Scientist: The target is the flagellar FliJ protein from Streptococcus.

Target sequence: MIQDDIWKKRQRLEECEDNYRRSCKKIENQYEEANYKFQQLRNMIDEKHRIISHSLDQLGGDTTEWRYQSNQLASNFSQQIEMAYRNRQGQLKQEEMKLEQEYKRQYCILEDGLARAQEQQRRLEERGKK

Starting binder: DDRNDKKIRAFIKLVASAFFEILFFFKNFLKGDGDDLSPSERETLRRLPREVIEALKKFLRLLRRYARRNGGGDDDDDDEDEDLIEAFRRA

Folding the sequences together gives this model.
């Protein structure tokens, strides 16, 4: 009866740790997805900018203002992308911190419960020795 | 001349296509993982493409005005730009 209770409390600790590990893995996957998507977007902007610049070279005449506006558009997009990426990273960092805090809290509760069950078992064993 | 006019029109299409593709990809990216964003962060990210859209509209108007001076048409292609922007906003 007490041994079953101790065993169950140990299982809950293992489940708590496993749940934390799974949640951390989900956040890691979100970091990887964000990095991949932002890298694709950066590459797309650079490619389109290069194509537009090459086309400007082929037009002839004075294209100074058009080249300036094209460069400004590409720069503005790049800045907006970097801000969005930093915001996403910050959000994921906040989620990691919250997850770790919740894990530590839950783990302490379960560990205290296990310690009390083990103390109760020791007291019963001492009673039997006289 | 006729050949130069075709080059300018092709360039206008290239610019519009290039940046509207970027805008659609950017908006889809923001939607994909926005569930955890605060209302303030979502509003900030939503506003950023609008500033770029306005800059793009200015650039397209500049190019189309140049094409009209060289091509002599009275065609207003601004409706196509507004249709694309509306599709972007609804997506």
């Amino acid at each position: 009866m007490i041994q079953d209770d101790i065993w169950k409390k140990r299982q809950r600790l293992e489940e708590c740790e496993d749940n934390y590990r799974r949640s951390c893995k989900k956040i890691e996957n979100q970091y990887e997805e964000a990095n991949y998507k932002f890298q694709q977007l950066r590459n797309m902007i650079d490619e389109k900018h290069r194509i537009i610049s090459h086309s400007l070279d082929q037009l002839g005449g004075d294209t100074t203002e058009w080249r300036y506006q094209s460069n400004q558009l590409a720069s503005n997009f790049s800045q907006q992308i970097e801000m969005a990426y930093r915001n996403r990273q910050g959000q994921l960092k906040q989620e990691e911190m919250k997850l770790e805090q919740e894990y530590k809290r839950q783990y302490c509760i379960l560990e205290d419960g296990l310690a009390r069950a083990q103390e109760q078992q020791r007291r019963l064993e001492e009673r039997g020795k006289k | 001349d006729d050949r130069n006019d075709k080059k300018i029109r092709a360039f206008i299409k290239l610019v519009a296509s290039a940046f509207f593709e970027i805008l659609f990809f950017f908006k889809n990216f923001l939607k994909g993982d926005g569930d955890d964003l605060s209302p303030s962060e979502r509003e900030t990210l939503r506003r950023l493409p609008r500033e770029v859209i306005e800059a793009l509209k200015k650039f397209l108007r500049l190019l189309r005005r140049y094409a009209r001076r060289n091509g002599g048409g009275d065609d207003d292609d601004d409706d196509e730009d507004e249709d694309l922007i509306e599709a972007f906003r609804r997506a």

Colleague: Every structure here is computed, and each verdict on binding comes from those models rather than from measurement.

Scientist: Does histidine in place of the binder's Phe26 weaken or strengthen binding?

Colleague: It weakens it, by prediction. Phe26, on the first helix, rests against the target's Leu41, Ile81 and Ala84. With histidine there is no reliable pose, probably because a smaller, polar ring suits that greasy patch poorly. The starting design remains our reference, the best so far.

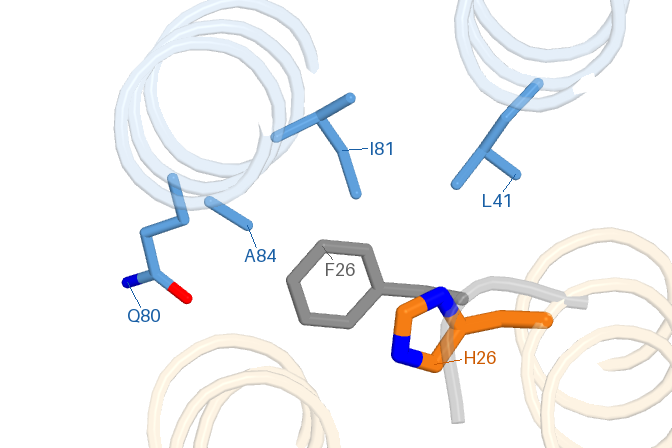
Histidine in place of Phe26 near the target's Leu41, Gln80, Ile81 and Ala84, with the old side chain gray, the new one orange and target residues blue. Throughout, dashed lines are the polar contacts of just the one model drawn; some don't hold up in repeat predictions, and the text doesn't count them.

Scientist: Is serine in place of Leu14 bad news for binding?

Colleague: Yes, predicted binding suffers badly. Leu14, also on the first helix, leans on the target's Ile51, and the serine variant finds no convincing pose. A short, polar side chain presumably cannot cover that hydrophobic surface. Leucine stays.

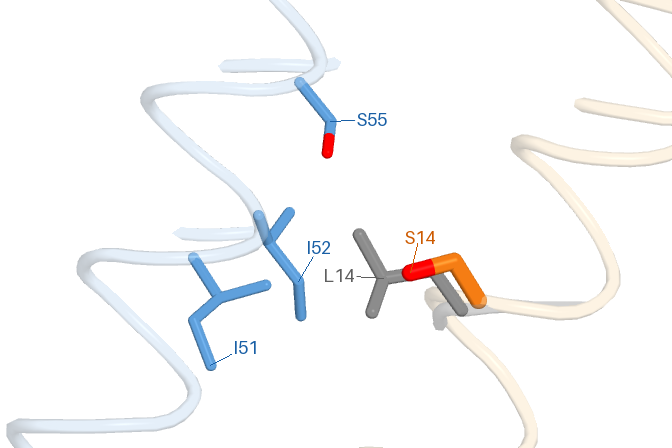
Serine in place of Leu14, with the target's Ile51, Ile52 and Ser55.

Scientist: Tighter or looser with tryptophan in place of Glu21?

Colleague: Much looser in the model, so the reference holds. Glu21 lies against the target's Lys48 and forms a salt bridge with it. The variant can't be placed with confidence, and either the lost charge or the added bulk could be responsible.

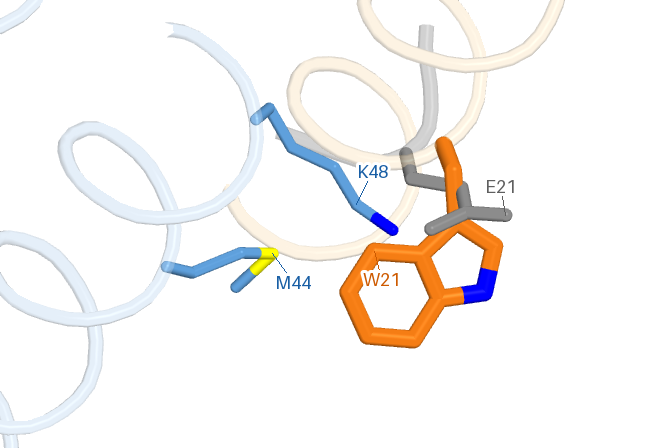
Tryptophan in place of Glu21, with the target's Met44 and Lys48.

Scientist: Suppose I'm ordering the variant with arginine in place of Asn4. Does it bind better or worse than the reference?

Colleague: Better, the prediction says. Asn4, near the start of the first helix, has no consistent partner. Arginine hydrogen-bonds to the backbone of the target's Leu59 and Gly60, where a helix gives way to a loop. Its length and hydrogen-bond donors seem to add an anchor there. This becomes the reference.

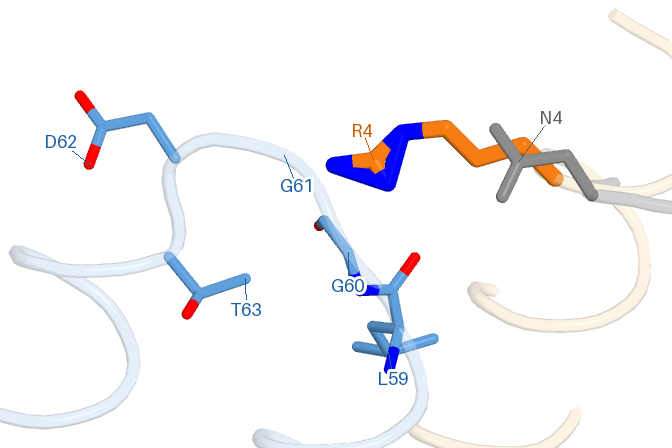
Arginine in place of Asn4, with the target's Leu59, Gly60, Gly61, Asp62 and Thr63.

Scientist: Does asparagine in place of Ala18 strengthen binding or weaken it?

Colleague: Modelled binding weakens, and alanine stays. Both residues touch the target's Lys48 from the first helix. Elsewhere, the binder's Leu14 loses the target's Ile52, while its Leu62 gains Glu65. Asparagine may be awkward in this close fit, and it favors helices less than alanine does.

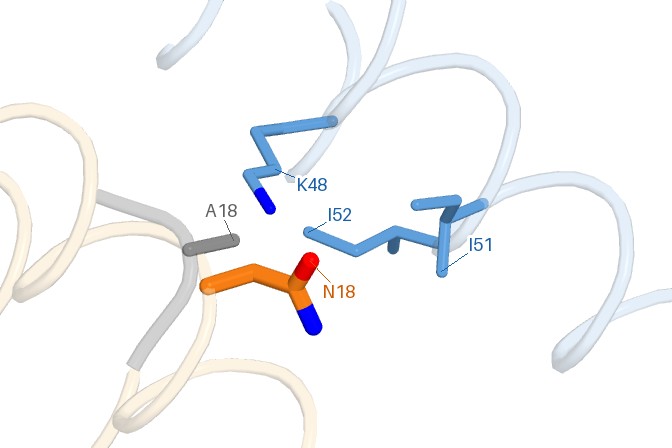
Asparagine in place of Ala18, with the target's Lys48, Ile51 and Ile52.

Scientist: Is leucine in place of Gly32 bad news?

Colleague: Yes, binding is expected to suffer. Late in the first helix, glycine and leucine alike only graze the target's Lys37. The binder's Leu62 again picks up the target's Glu65, but the contacts don't explain the decline. The reference keeps glycine.

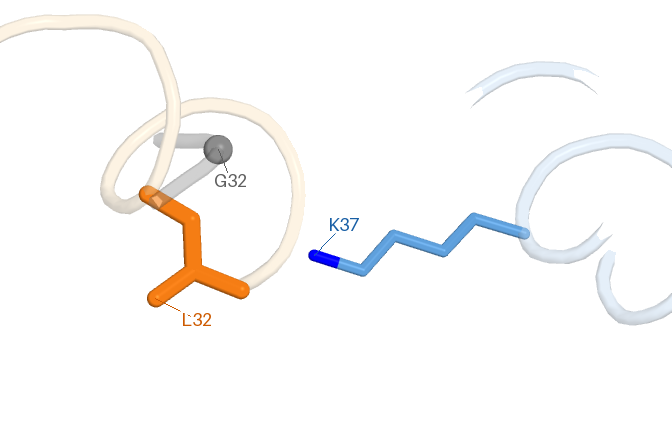
Leucine in place of Gly32, with the target's Lys37.

Scientist: The next step has tyrosine in place of Arg4 and lysine in place of Phe19. Tighter or looser?

Colleague: Far looser, as computed, and neither is kept. No dependable pose emerges. The pair removes Arg4's backbone hydrogen bonds and puts a charge where Phe19 meets the target's hydrophobic Ile52, Leu73 and Phe77. Both could hurt, and this step can't separate them.

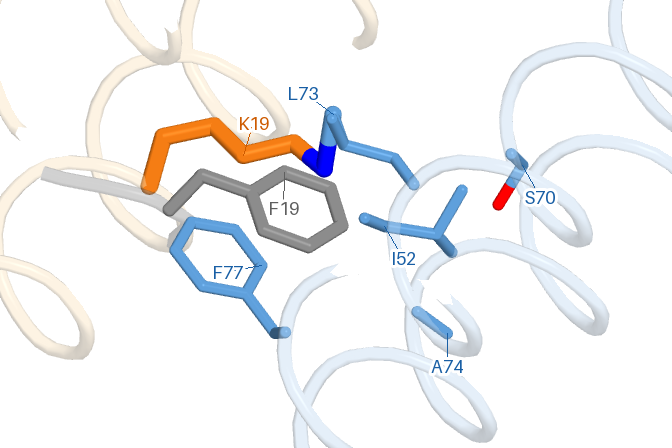
Lysine in place of Phe19, with the target's Ile52, Ser70, Leu73, Ala74 and Phe77.

Scientist: If I order leucine in place of Glu51, do I get better or worse binding?

Colleague: Better, by prediction. Glu51, on the second helix, hardly reaches the target's Gln80, whereas leucine settles against Asn76. An uncharged side chain may sit more comfortably there, though other contacts shift too. The binder's Ile8 and Ile12 gain the target's Leu59 and Trp66 respectively, and its Ser40 hydrogen-bonds to Asn87, while its Phe11 and Leu23 give up some packing. Leu51 joins Arg4 in the reference.

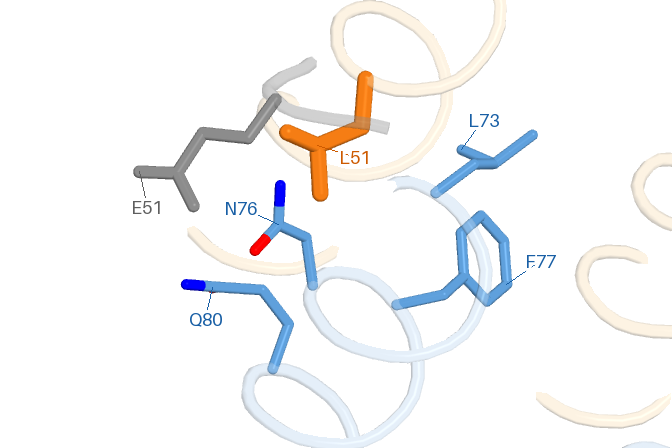
Leucine in place of Glu51, with the old binder overlaid on the new pose and the target's Leu73, Asn76, Phe77 and Gln80.

Scientist: Does valine in place of the binder's Phe59 weaken or strengthen binding?

Colleague: Neither; predicted binding is about steady. From the second helix, phenylalanine touches the target's Trp66, Gln69 and Ser70. Valine keeps Trp66 and Gln69, with contacts gained and lost elsewhere. A smaller hydrophobic group apparently suffices, but without a clear gain the reference retains Phe59.

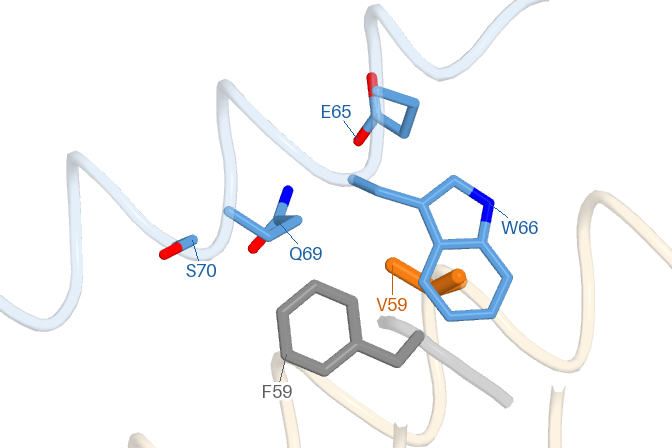
Valine in place of Phe59, with the target's Glu65, Trp66, Gln69 and Ser70.

Scientist: What about glycine in place of Asp33 together with serine in place of Leu62? Bad news?

Colleague: No, good news: computed binding rises. Asp33, at the end of the first helix, sits near the target's like-charged Glu33. Glycine removes that charge and just brushes the target's Arg88. On the second helix, Leu62 touches the target's Glu65 and Trp66, and serine keeps only Trp66. The binder's Phe26 and Phe29 also gain the target's Gln80 and Ala84 respectively, though some other contacts lapse. Relief of repulsion is plausible, but neither replacement can be credited alone. Both enter the reference.

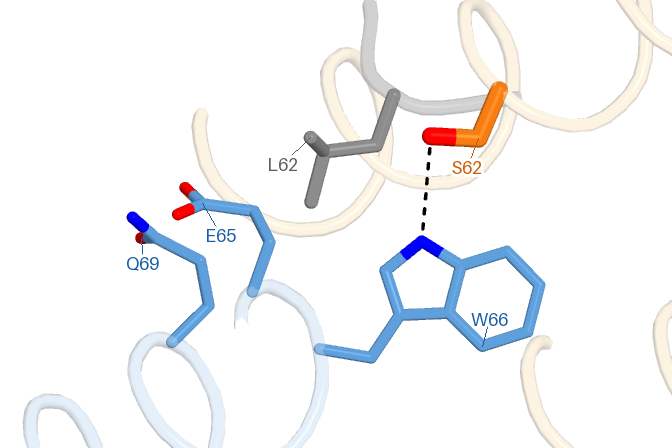
Serine in place of Leu62, with the target's Glu65, Trp66 and Gln69.

Scientist: Tighter or looser with histidine in place of Leu14 and valine in place of Phe26?

Colleague: Much looser in the prediction, with no trustworthy pose. In the reference, Leu14 covers the target's Ile51 and Ile52, and Phe26 spans Leu41, Gln80, Ile81 and Ala84. One hydrophobic contact turns polar and the other shrinks, so either might be at fault. Both replacements are dropped.

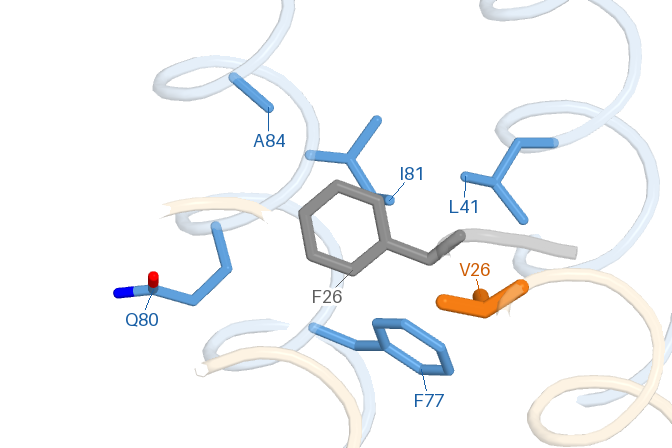
Valine in place of Phe26, with the target's Leu41, Phe77, Gln80, Ile81 and Ala84.

Scientist: Would an order with glutamine in place of Ala55 bind better or worse?

Colleague: Worse; modelled binding drops. Ala55, on the second helix, touches the target's Leu73. Glutamine keeps that, reaches Gln72 and hydrogen-bonds to Asn76. However, the binder's Thr44 loses its hydrogen bond to the target's Gln80, its Phe19 leaves Ala74, and its Phe11 trades Trp66 for Ile52 and Ser55. The longer side chain may nudge the binder out of its better fit. Alanine stays.

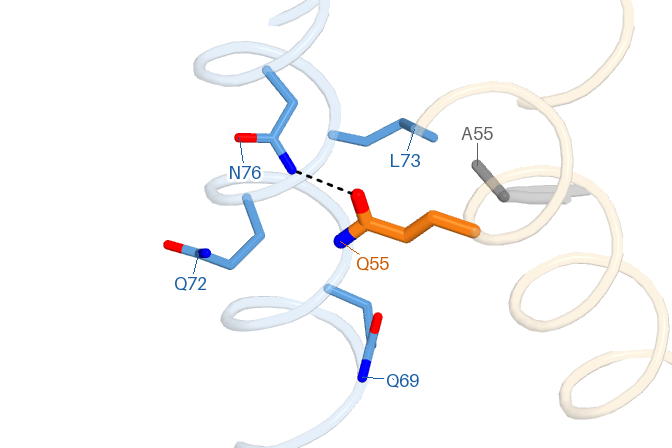
Glutamine in place of Ala55, with the old binder overlaid on the new pose and the target's Gln69, Gln72, Leu73 and Asn76.

Scientist: Does histidine in place of Phe59 strengthen or weaken binding?

Colleague: The model has it weakening, so Phe59 remains. Histidine still meets the target's Trp66 and Gln69, and even adds a hydrogen bond involving the backbone at Trp66. The target's Ile52 also passes from the binder's Leu14 to its Phe11. Since valine was tolerated, I infer that hydrophobic character matters more here than a ring.

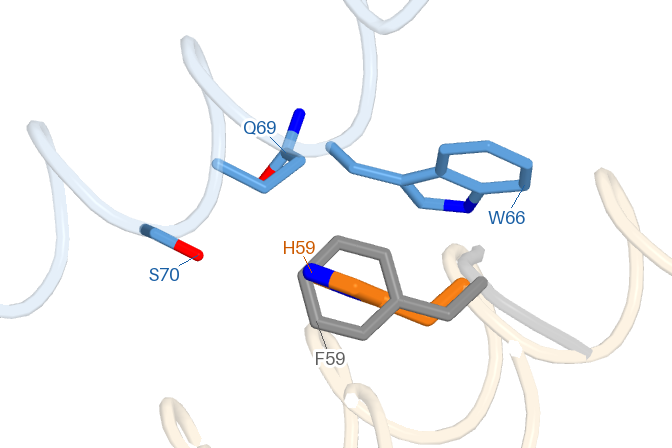
Histidine in place of Phe59, with the target's Trp66, Gln69 and Ser70.

Scientist: Is isoleucine in place of Val15 bad news?

Colleague: No, the predicted news is neutral. Both sit against the target's Ile52 from the first helix. The extra carbon seems to fit without finding a new partner, and the reference keeps valine.

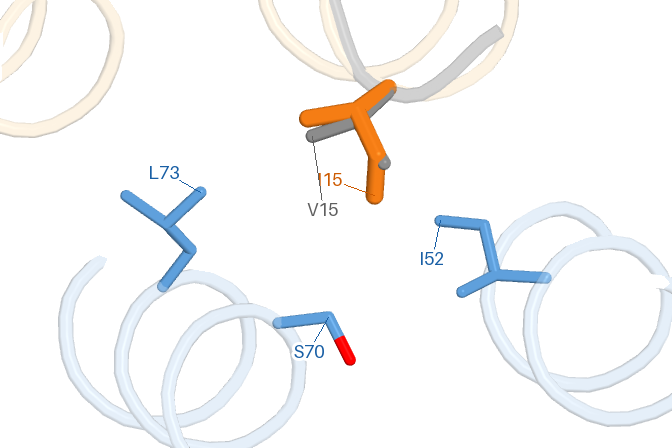
Isoleucine in place of Val15, with the target's Ile52, Ser70 and Leu73.

Scientist: Tighter or looser with valine in place of Phe26 on its own?

Colleague: Far looser, by prediction. Valine holds the target's Leu41 but loses Gln80, Ile81 and Ala84. The binder's neighboring Phe25 gains the target's Gln40 and Leu41, evidently without compensating. So this replacement is damaging even with Leu14 intact. Taken with histidine's result at position 26, it suggests the site needs both reach and hydrophobicity. Phe26 stays.

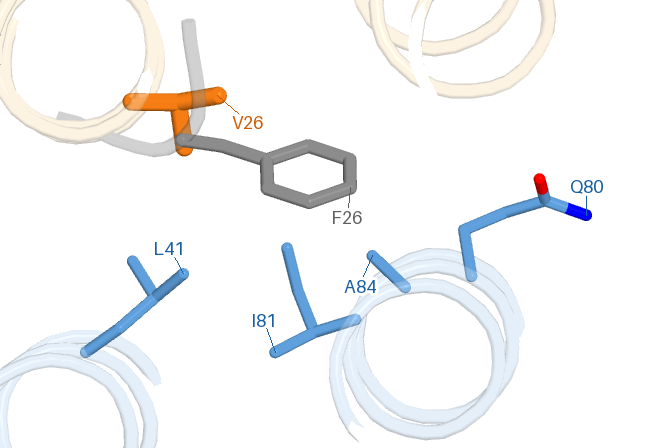
Valine in place of Phe26, with the target's Leu41, Gln80, Ile81 and Ala84.

Scientist: And if I order leucine in place of Phe19 with isoleucine in place of Phe26, better or worse?

Colleague: Much worse; expected binding falls steeply. Phe19 touches the target's Leu73, Ala74 and Phe77, while leucine keeps only Leu73. Isoleucine at 26 merely skims the target's Leu41 and Phe77, and the binder's Phe29 loses Ala34 and Ala84. The smaller side chains probably underfill the interface, though their separate effects are unknown. Neither is kept.

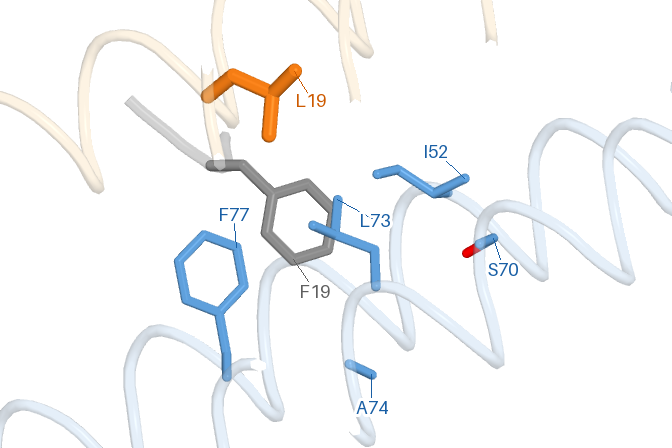
Leucine in place of Phe19, with the target's Ile52, Ser70, Leu73, Ala74 and Phe77.

Scientist: Which design is best overall?

Colleague: The one carrying Arg4, Gly33, Leu51 and Ser62. It is predicted to bind far better than the start, with a confidently modelled interface.

Final binder: DDRRDKKIRAFIKLVASAFFEILFFFKNFLKGGGDDLSPSERETLRRLPRLVIEALKKFLRSLRRYARRNGGGDDDDDDEDEDLIEAFRRA

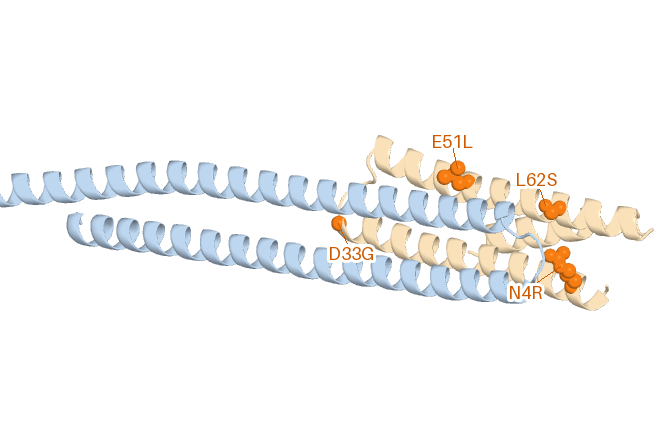
The whole final complex, with the target pale blue, the binder pale orange and the side chains that differ from the start as orange spheres.

Scientist: So what does this target want from a binder?

Colleague: The predictions favor a hydrophobic stripe along the binder's first helix: Phe26 bridging the target's Leu41 and Ile81, and Leu14 covering Ile51 and Ile52. The binder's Phe11, Phe19, Ile22 and Phe29 also pack extensively, though none is replaced alone. Its Glu21 pairs with the target's Lys48, and its Arg4 reaches the backbone at the target's Leu59 and Gly60.

On the binder's second helix, the models prefer leucine at 51, against the target's Asn76, and a hydrophobic residue at 59, against Trp66. Small residues fare better at binder positions 18, 32 and 55. Removing the negative charge at 33 may help, but that is seen only alongside Ser62.

The predictions argue against shrinking Phe26, putting polar groups on the hydrophobic contacts, or trading Glu21 for a bulky neutral ring. They also warn against counting on an extra hydrogen bond, since the variants with Gln55 and His59 each gain one and still fare worse.